# Side-chain preferences of a nanobody modelled against a cyanobacterial cAMP phosphodiesterase

The target is a cAMP phosphodiesterase from Synechococcales, possibly a single domain of it.

Target sequence: MRPLLVASLLLSPLALPGRAEAAPATREDMTLYTRIAAINVCISRAAKVDFDTAVSIAGETIAQVLKGQHQGQIAQVGTQELSIDELRKGSINSAVIGAVDICPDEVPAEVKTKVQEAIQNNGGG

Starting nanobody, numbered sequentially along its chain: QVQLVESGGGLVQVGGSLRLSCVVSGSIPSAYILGWYRQAPGKRREMVADISSYGSTDYAGSVKGRFTISRDNAKKTSYLQMNNVKPEDTGVYYCRLLHFGSYWGQGTQVTVSS

Backbone model:
Amino acid sequence: MRPLLVASLLLSPLALPGRAEAAPATREDMTLYTRIAAINVCISRAAKVDFDTAVSIAGETIAQVLKGQHQGQIAQVGTQELSIDELRKGSINSAVIGAVDICPDEVPAEVKTKVQEAIQNNGGG
Amino acid sequence: QVQLVESGGGLVQVGGSLRLSCVVSGSIPSAYILGWYRQAPGKRREMVADISSYGSTDYAGSVKGRFTISRDNAKKTSYLQMNNVKPEDTGVYYCRLLHFGSYWGQGTQVTVSS
């Protein structure tokens, strides 16, 4: 019988415990983050989480990533540091918009209607 | 290239009413938050109210119950209805469009005469 050597893994500090430099979130970052937030809403709704709770969790998650990884800066905005409240509001709004696209049946009808009306009337840029 | 143009500012008597408008034009994102901020001389710019693309509103405590924000998506316009105004409501009022980025109007002066 071969004895299984269980190597003692020392719980080391993270290889990069500090950041050398924080960079603003790129367009690619924002596309990914907002898509993740929208998918998270859809999954939470399928799991019977009420809509307001689902969007709050998804939005807060992205807002904290923006604050922690990017110092609240988004390249499309410039170098201005956004407050946590601004990041929350923007992240929740994007998660709701994305959820209407991905899982429209998981969004309350009134919310879906208002989002669809806003998108149609704005002409999409 | 988003442009915000405020209108409706001016002189108003204490206890009176005033309606501010903000028209959005240019290359507008598909969805955005519209807000009103104000700045009194010697003070920091402060949030007054905002409204999401799906109709959720938020108000500063100092204006809740007196001010109402609304939006007309067809006209790409935000409104701030200011009722029962007080001297502390005096300042330059700025419209804001937020879609992770912020666009600001040039501001409109509101002066509450005592």

Every structure and outcome described here is computed, and none is measured.

## The binding loops

Trial 1 combines I33M in CDR1, D58T in CDR2, and G101I and S102Q in CDR3, yielding a binder predicted to grip the target less firmly than the starting design. Neither can be placed reliably on the target, so contacts offer no explanation. The starting design is kept.

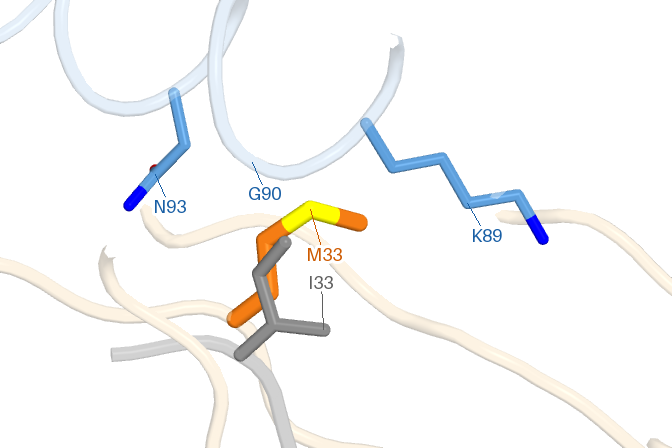
I33M near target K89, G90 and N93, with the old side chain gray, the new one orange and target residues blue. Dashes in these pictures mark polar contacts in a single prediction; the text follows the consensus of the predictions, so the two can differ.

With F100E in CDR3, the subject of trial 2, the modelled association improves. A well-defined complex now emerges, with E100 resting against target Q76. A flexible, polar side chain may suit this spot better than an aromatic ring. This variant becomes the best design so far.

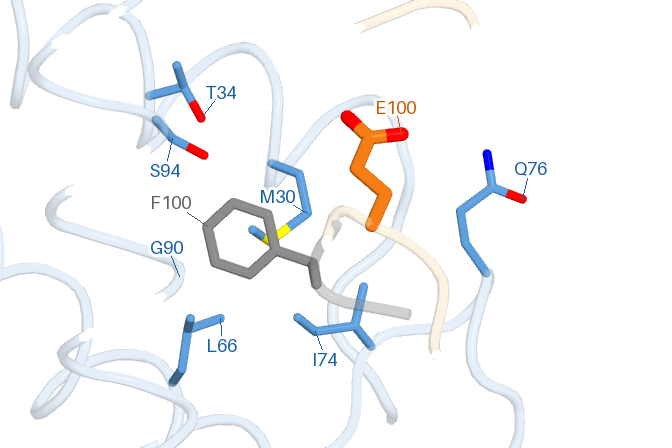
F100E among target M30, I74 and Q76.

## Around the target helix bearing E86, K89 and N93

With D50E, S53P and Y54R in CDR2 and R96H in CDR3, the binder of trial 3 is predicted to prove far inferior. Its placement becomes uncertain. Beforehand, D50 and R96 form salt bridges with target K89 and E86 respectively, S53 hydrogen-bonds to target N93, and Y54 lies on target V96, V111 and V115. Any of these changes could be responsible, and all are discarded.

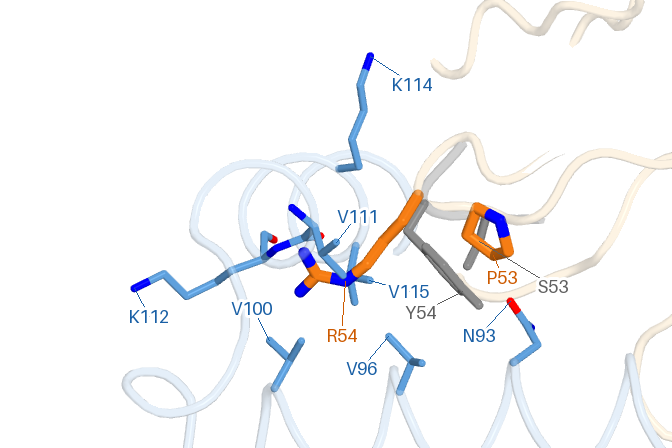
Y54R and S53P, laid onto the earlier pose, near target N93, V96, V111 and V115.

In trial 4, the model suggests that L98R in CDR3 leaves affinity far lower than before. L98 only grazes target L82 and E86, yet with arginine no convincing complex forms. A positive charge may be unwelcome so near target K89 and binder R96. Leucine stays.

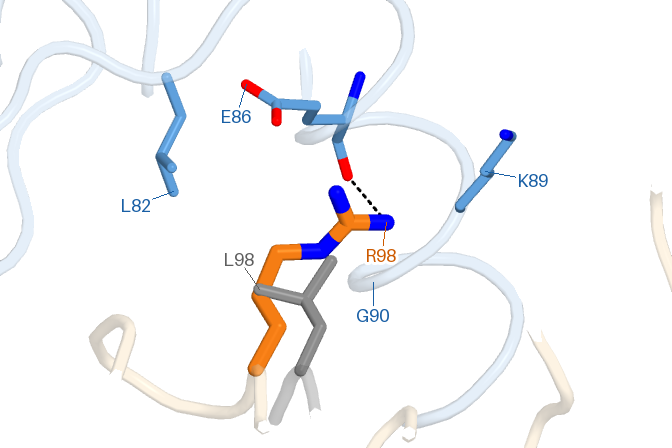
L98R near target L82, E86 and K89.

In trial 5, with D58G and S102T, predicted binding falls sharply. The binding mode dissolves, and with it the salt bridge from D58 to target K89 and the contact of S102 with target V77. Losing the charge pair is a plausible cause, though untested alone. Neither substitution is retained.

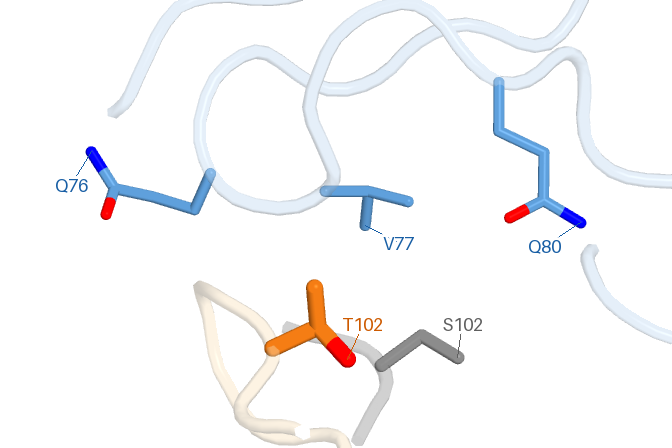
S102T beside target Q76, V77 and Q80.

Trial 6, pairing A31M in CDR1 with G101S, yields a binder expected to hold the target much less firmly than the best design so far. A31 sits against target I97, and G101 brushes target Q76 and V77; the variant has no dependable placement. Both sites may have little spare room, and the pair is dropped.

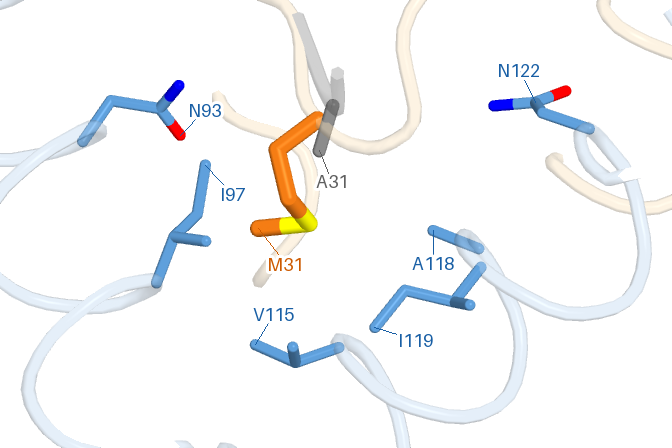
A31M near target N93, I97 and I119.

## CDR3 and its neighbours

With Y54A and E100W in trial 7, the modelled association deteriorates severely. Alanine removes the ring that covers the target's valine patch, while tryptophan puts a bulky aromatic where glutamate meets target Q76. Either could explain why the complex is no longer defined, and both are rejected.

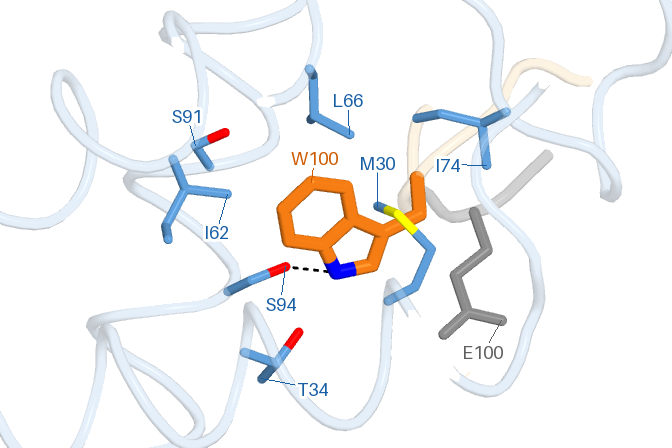
E100W among target M30, L66 and I74.

With H99Y and G101A installed in trial 8, the binder is predicted to be superior. H99 has no lasting contact, whereas Y99 nestles among target M30, L66, I74, L87, G90 and S91 and hydrogen-bonds to S91. A larger ring with a polar tip seems well matched to this mostly nonpolar pocket. A101, like the glycine, only skims target Q76 and V77, and L98 now leans on target E86. The contacts point to the tyrosine, although it is not tested separately. Both substitutions are carried forward.

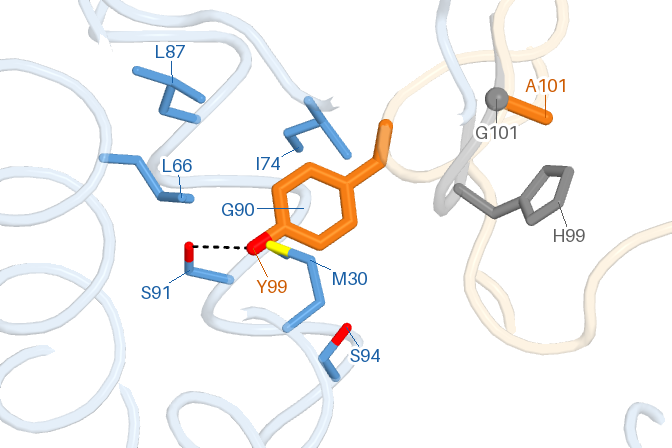
H99Y and G101A, with target M30, L66, I74, L87 and S91.

In trial 9, the model suggests that I33Q with E100M leaves affinity far lower. In the best design so far, I33 rests on target K89 and N93, and E100 on target M30. The variant cannot be placed with confidence, perhaps because it loses a branched nonpolar side chain, a charge, or both. It is set aside.

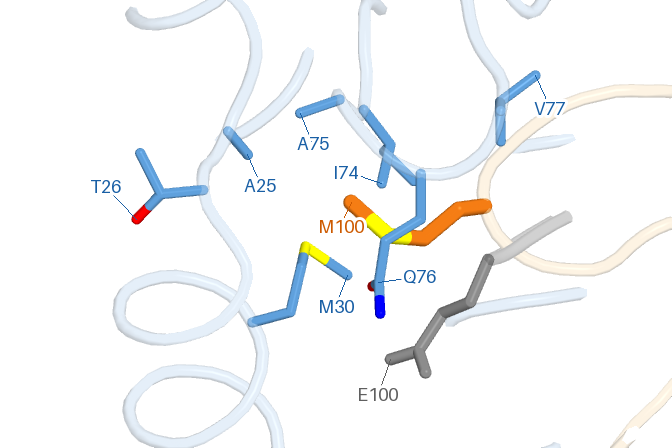
E100M, laid onto the earlier pose, near target M30, I74 and Q76.

Trial 10 introduces Y99F and E100F, and predicted binding drops steeply. No reliable complex remains. Position 99 loses the hydroxyl that can bond to target S91, while position 100, beside target M30, reverts to phenylalanine. That reversal of trial 2 might suffice by itself. Y99 and E100 stay.

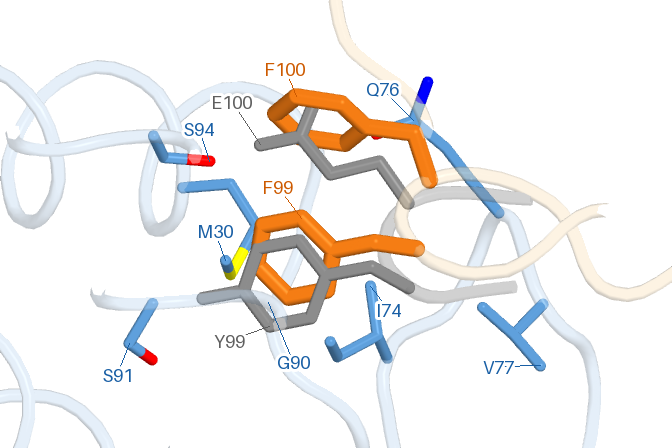
Y99F and E100F near target M30, I74 and S91.

## CDR1 and CDR2 beside target N93

Trial 11 combines S52T, S53E, D58V and R96N, yielding a binder predicted to grip far less firmly. Its position on the target is unresolved. S52 and S53 adjoin target N93, the latter through hydrogen bonds, while D58 and R96 pair with target K89 and E86. Removing those charges is a likely cause, but the effects cannot be separated. The set is discarded.

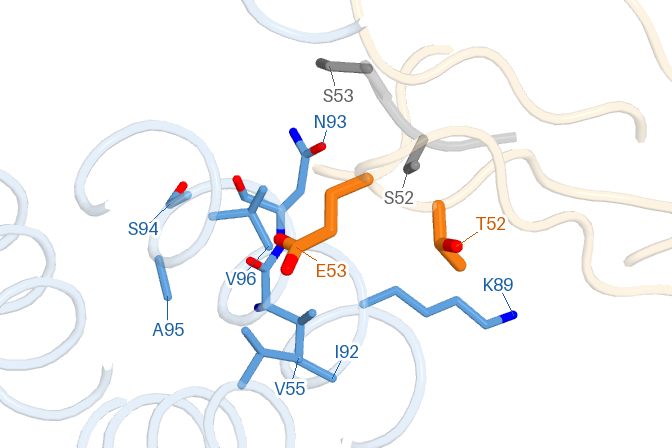
S53E and S52T, laid onto the earlier pose, near target K89, I92 and N93.

With S30V in CDR1 and S52A in CDR2, the modelled association improves in trial 12. Position 30 exchanges a backbone hydrogen bond to target N122 for nonpolar contact with target I97 and I119, natural partners for valine. A52 settles against target N93, which serine only grazed, and binder Y32 gains a backbone hydrogen bond to that asparagine. Closer packing probably helps, and both substitutions are kept.

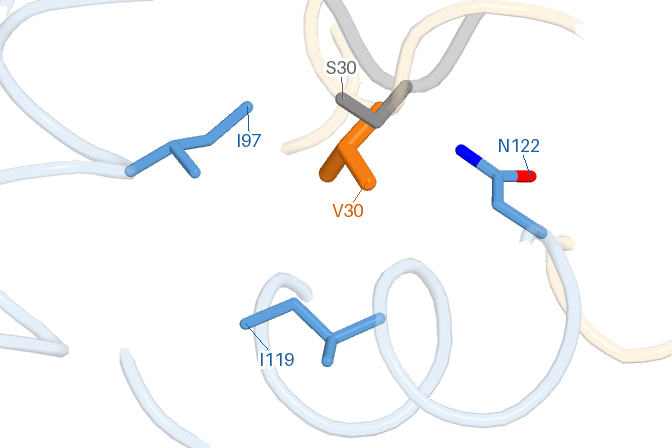
S30V with target I97, I119 and N122.

With I33V alone, the binder of trial 13 is predicted to be inferior. Isoleucine reaches target G90 and N93, but the shorter valine reaches only N93. Binder E100 also loses target M30. Y99 gains contact with target L82 and hydrogen bonds to the backbone of target L87 and S91, apparently without compensating. The extra carbon of isoleucine seems useful, and I33 is retained.

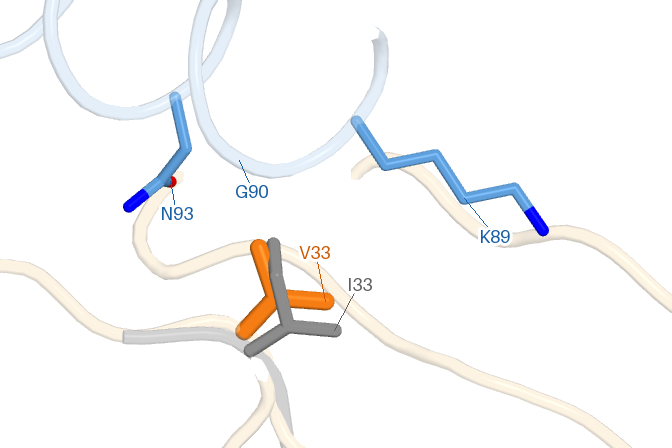
I33V facing target K89, G90 and N93.

In trial 14, the model suggests that G55A in CDR2 leaves affinity much lower. The faint contact of G55 with target K114 disappears, as does a hydrogen bond from binder framework residue N73 to the backbone of K114. So large a penalty may reflect a loop shape that needs glycine's flexibility. Glycine stays.

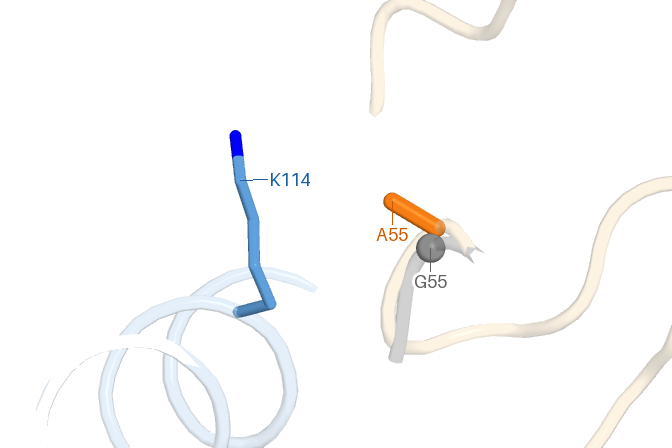
G55A beside target K114.

In trial 15, with I33W and S53Y, predicted binding falls a long way. Large rings replace the isoleucine against target G90 and N93 and the serine hydrogen-bonded to N93. Crowding against this helix could explain the lack of a credible complex. Neither is adopted.

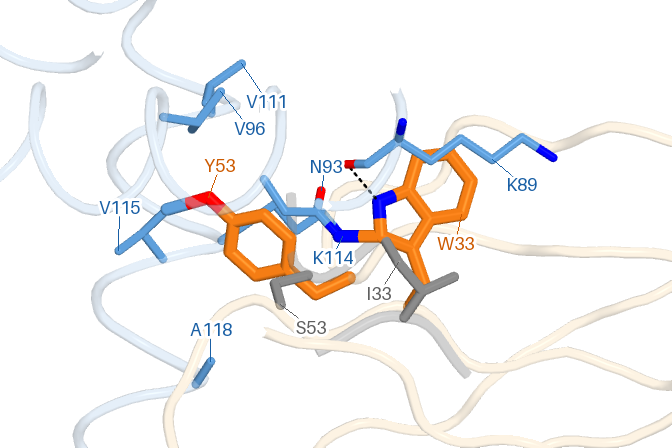
S53Y and I33W near target K89, N93 and A118.

## The helix face and the pocket at target S91

Trial 16, combining I33D and Y99F, yields a binder expected to hold on far less firmly. The model finds no settled arrangement. Aspartate brings charge to a site where isoleucine packs against target G90 and N93, and phenylalanine cannot hydrogen-bond to target S91. Their shares of the loss are unknown, and both are dropped.

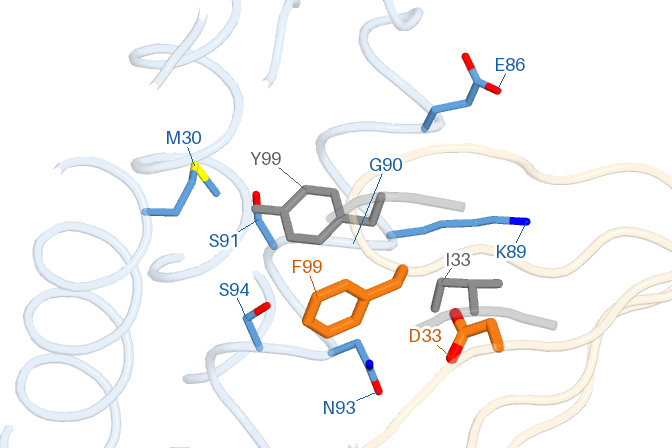
Y99F and I33D near target G90, S91 and N93.

With Y32E in CDR1 and Y99L, the modelled association deteriorates in trial 17. L99 contacts only target G90, apparently too small to fill the pocket, and E32 lacks the backbone hydrogen bond of Y32 to target N93. Binder S53 loses its own backbone bond to N93, while E100 and S102 leave target M30 and V77. New contacts from binder S27 and V30 to the target's C-terminal end seem insufficient to offset this. Both tyrosines remain.

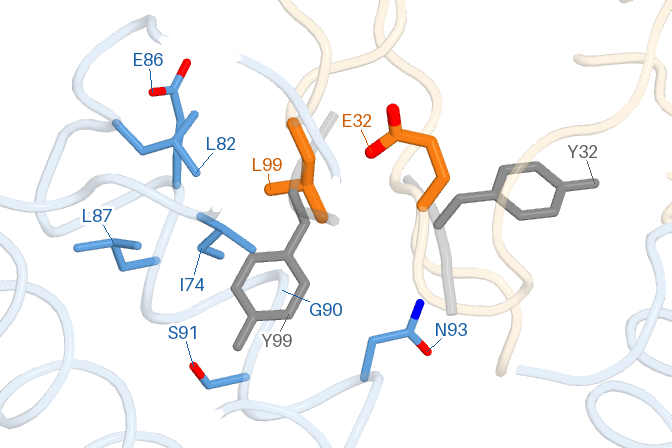
Y99L and Y32E with target I74, G90, S91 and N93.

With P29D and A31G in CDR1, S53E in CDR2 and L98F in CDR3, the binder of trial 18 is predicted to be far superior. E53 preserves the hydrogen bonds to target N93 and also reaches target A118, so glutamate alone is unlikely to explain trial 11. F98, like leucine, lies on target E86. D29 gives up a backbone hydrogen bond to target N122, and G31 touches target S94 more lightly than alanine did.

Elsewhere in the binder, Y54 replaces Y32 as a backbone hydrogen-bond partner of target N93, V30 reaches target A118, and N73 gains a backbone hydrogen bond with target N121. The loops may be seated more snugly, but no single substitution can be credited. All are kept.

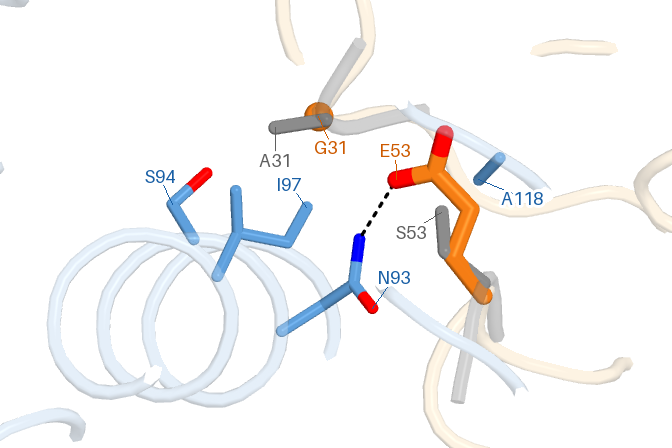
S53E and A31G with target N93, S94, I97 and A118.

## What the target favors

The trial 18 design is the best overall, with a confidently modelled interface and far better predicted binding than the start.

Its sequence: QVQLVESGGGLVQVGGSLRLSCVVSGSIDVGYILGWYRQAPGKRREMVADIAEYGSTDYAGSVKGRFTISRDNAKKTSYLQMNNVKPEDTGVYYCRLFYEASYWGQGTQVTVSS

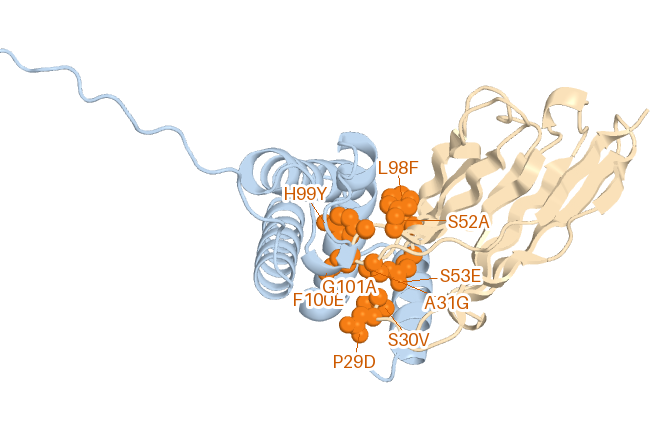
The final complex, with the target pale blue, the binder pale orange and side chains that differ from the start as orange spheres.

The predictions favor a binder that straddles the target helix bearing E86, K89 and N93. Binder aspartates at 50 and 58 pair with K89, and arginine at 96 with E86. Target N93 is best met by isoleucine at 33, a small residue at 52 and a hydrogen-bonding residue such as glutamate at 53.

On either side, the favored binder covers nonpolar surfaces: tyrosine at 99 fills the pocket around target L66, I74 and S91, tyrosine at 54 covers target V96 and V111, and valine at 30 meets target I97 and I119. Glutamate is preferred at binder position 100, glycine at 55, and leucine or phenylalanine at 98.

Single substitutions argue against phenylalanine at 100, arginine at 98, valine at 33 and alanine at 55. Less directly, combined substitutions suggest that the predictions also disfavor breaking the salt bridges, replacing the tyrosines at 54 and 99, and adding bulk at 31 or 33.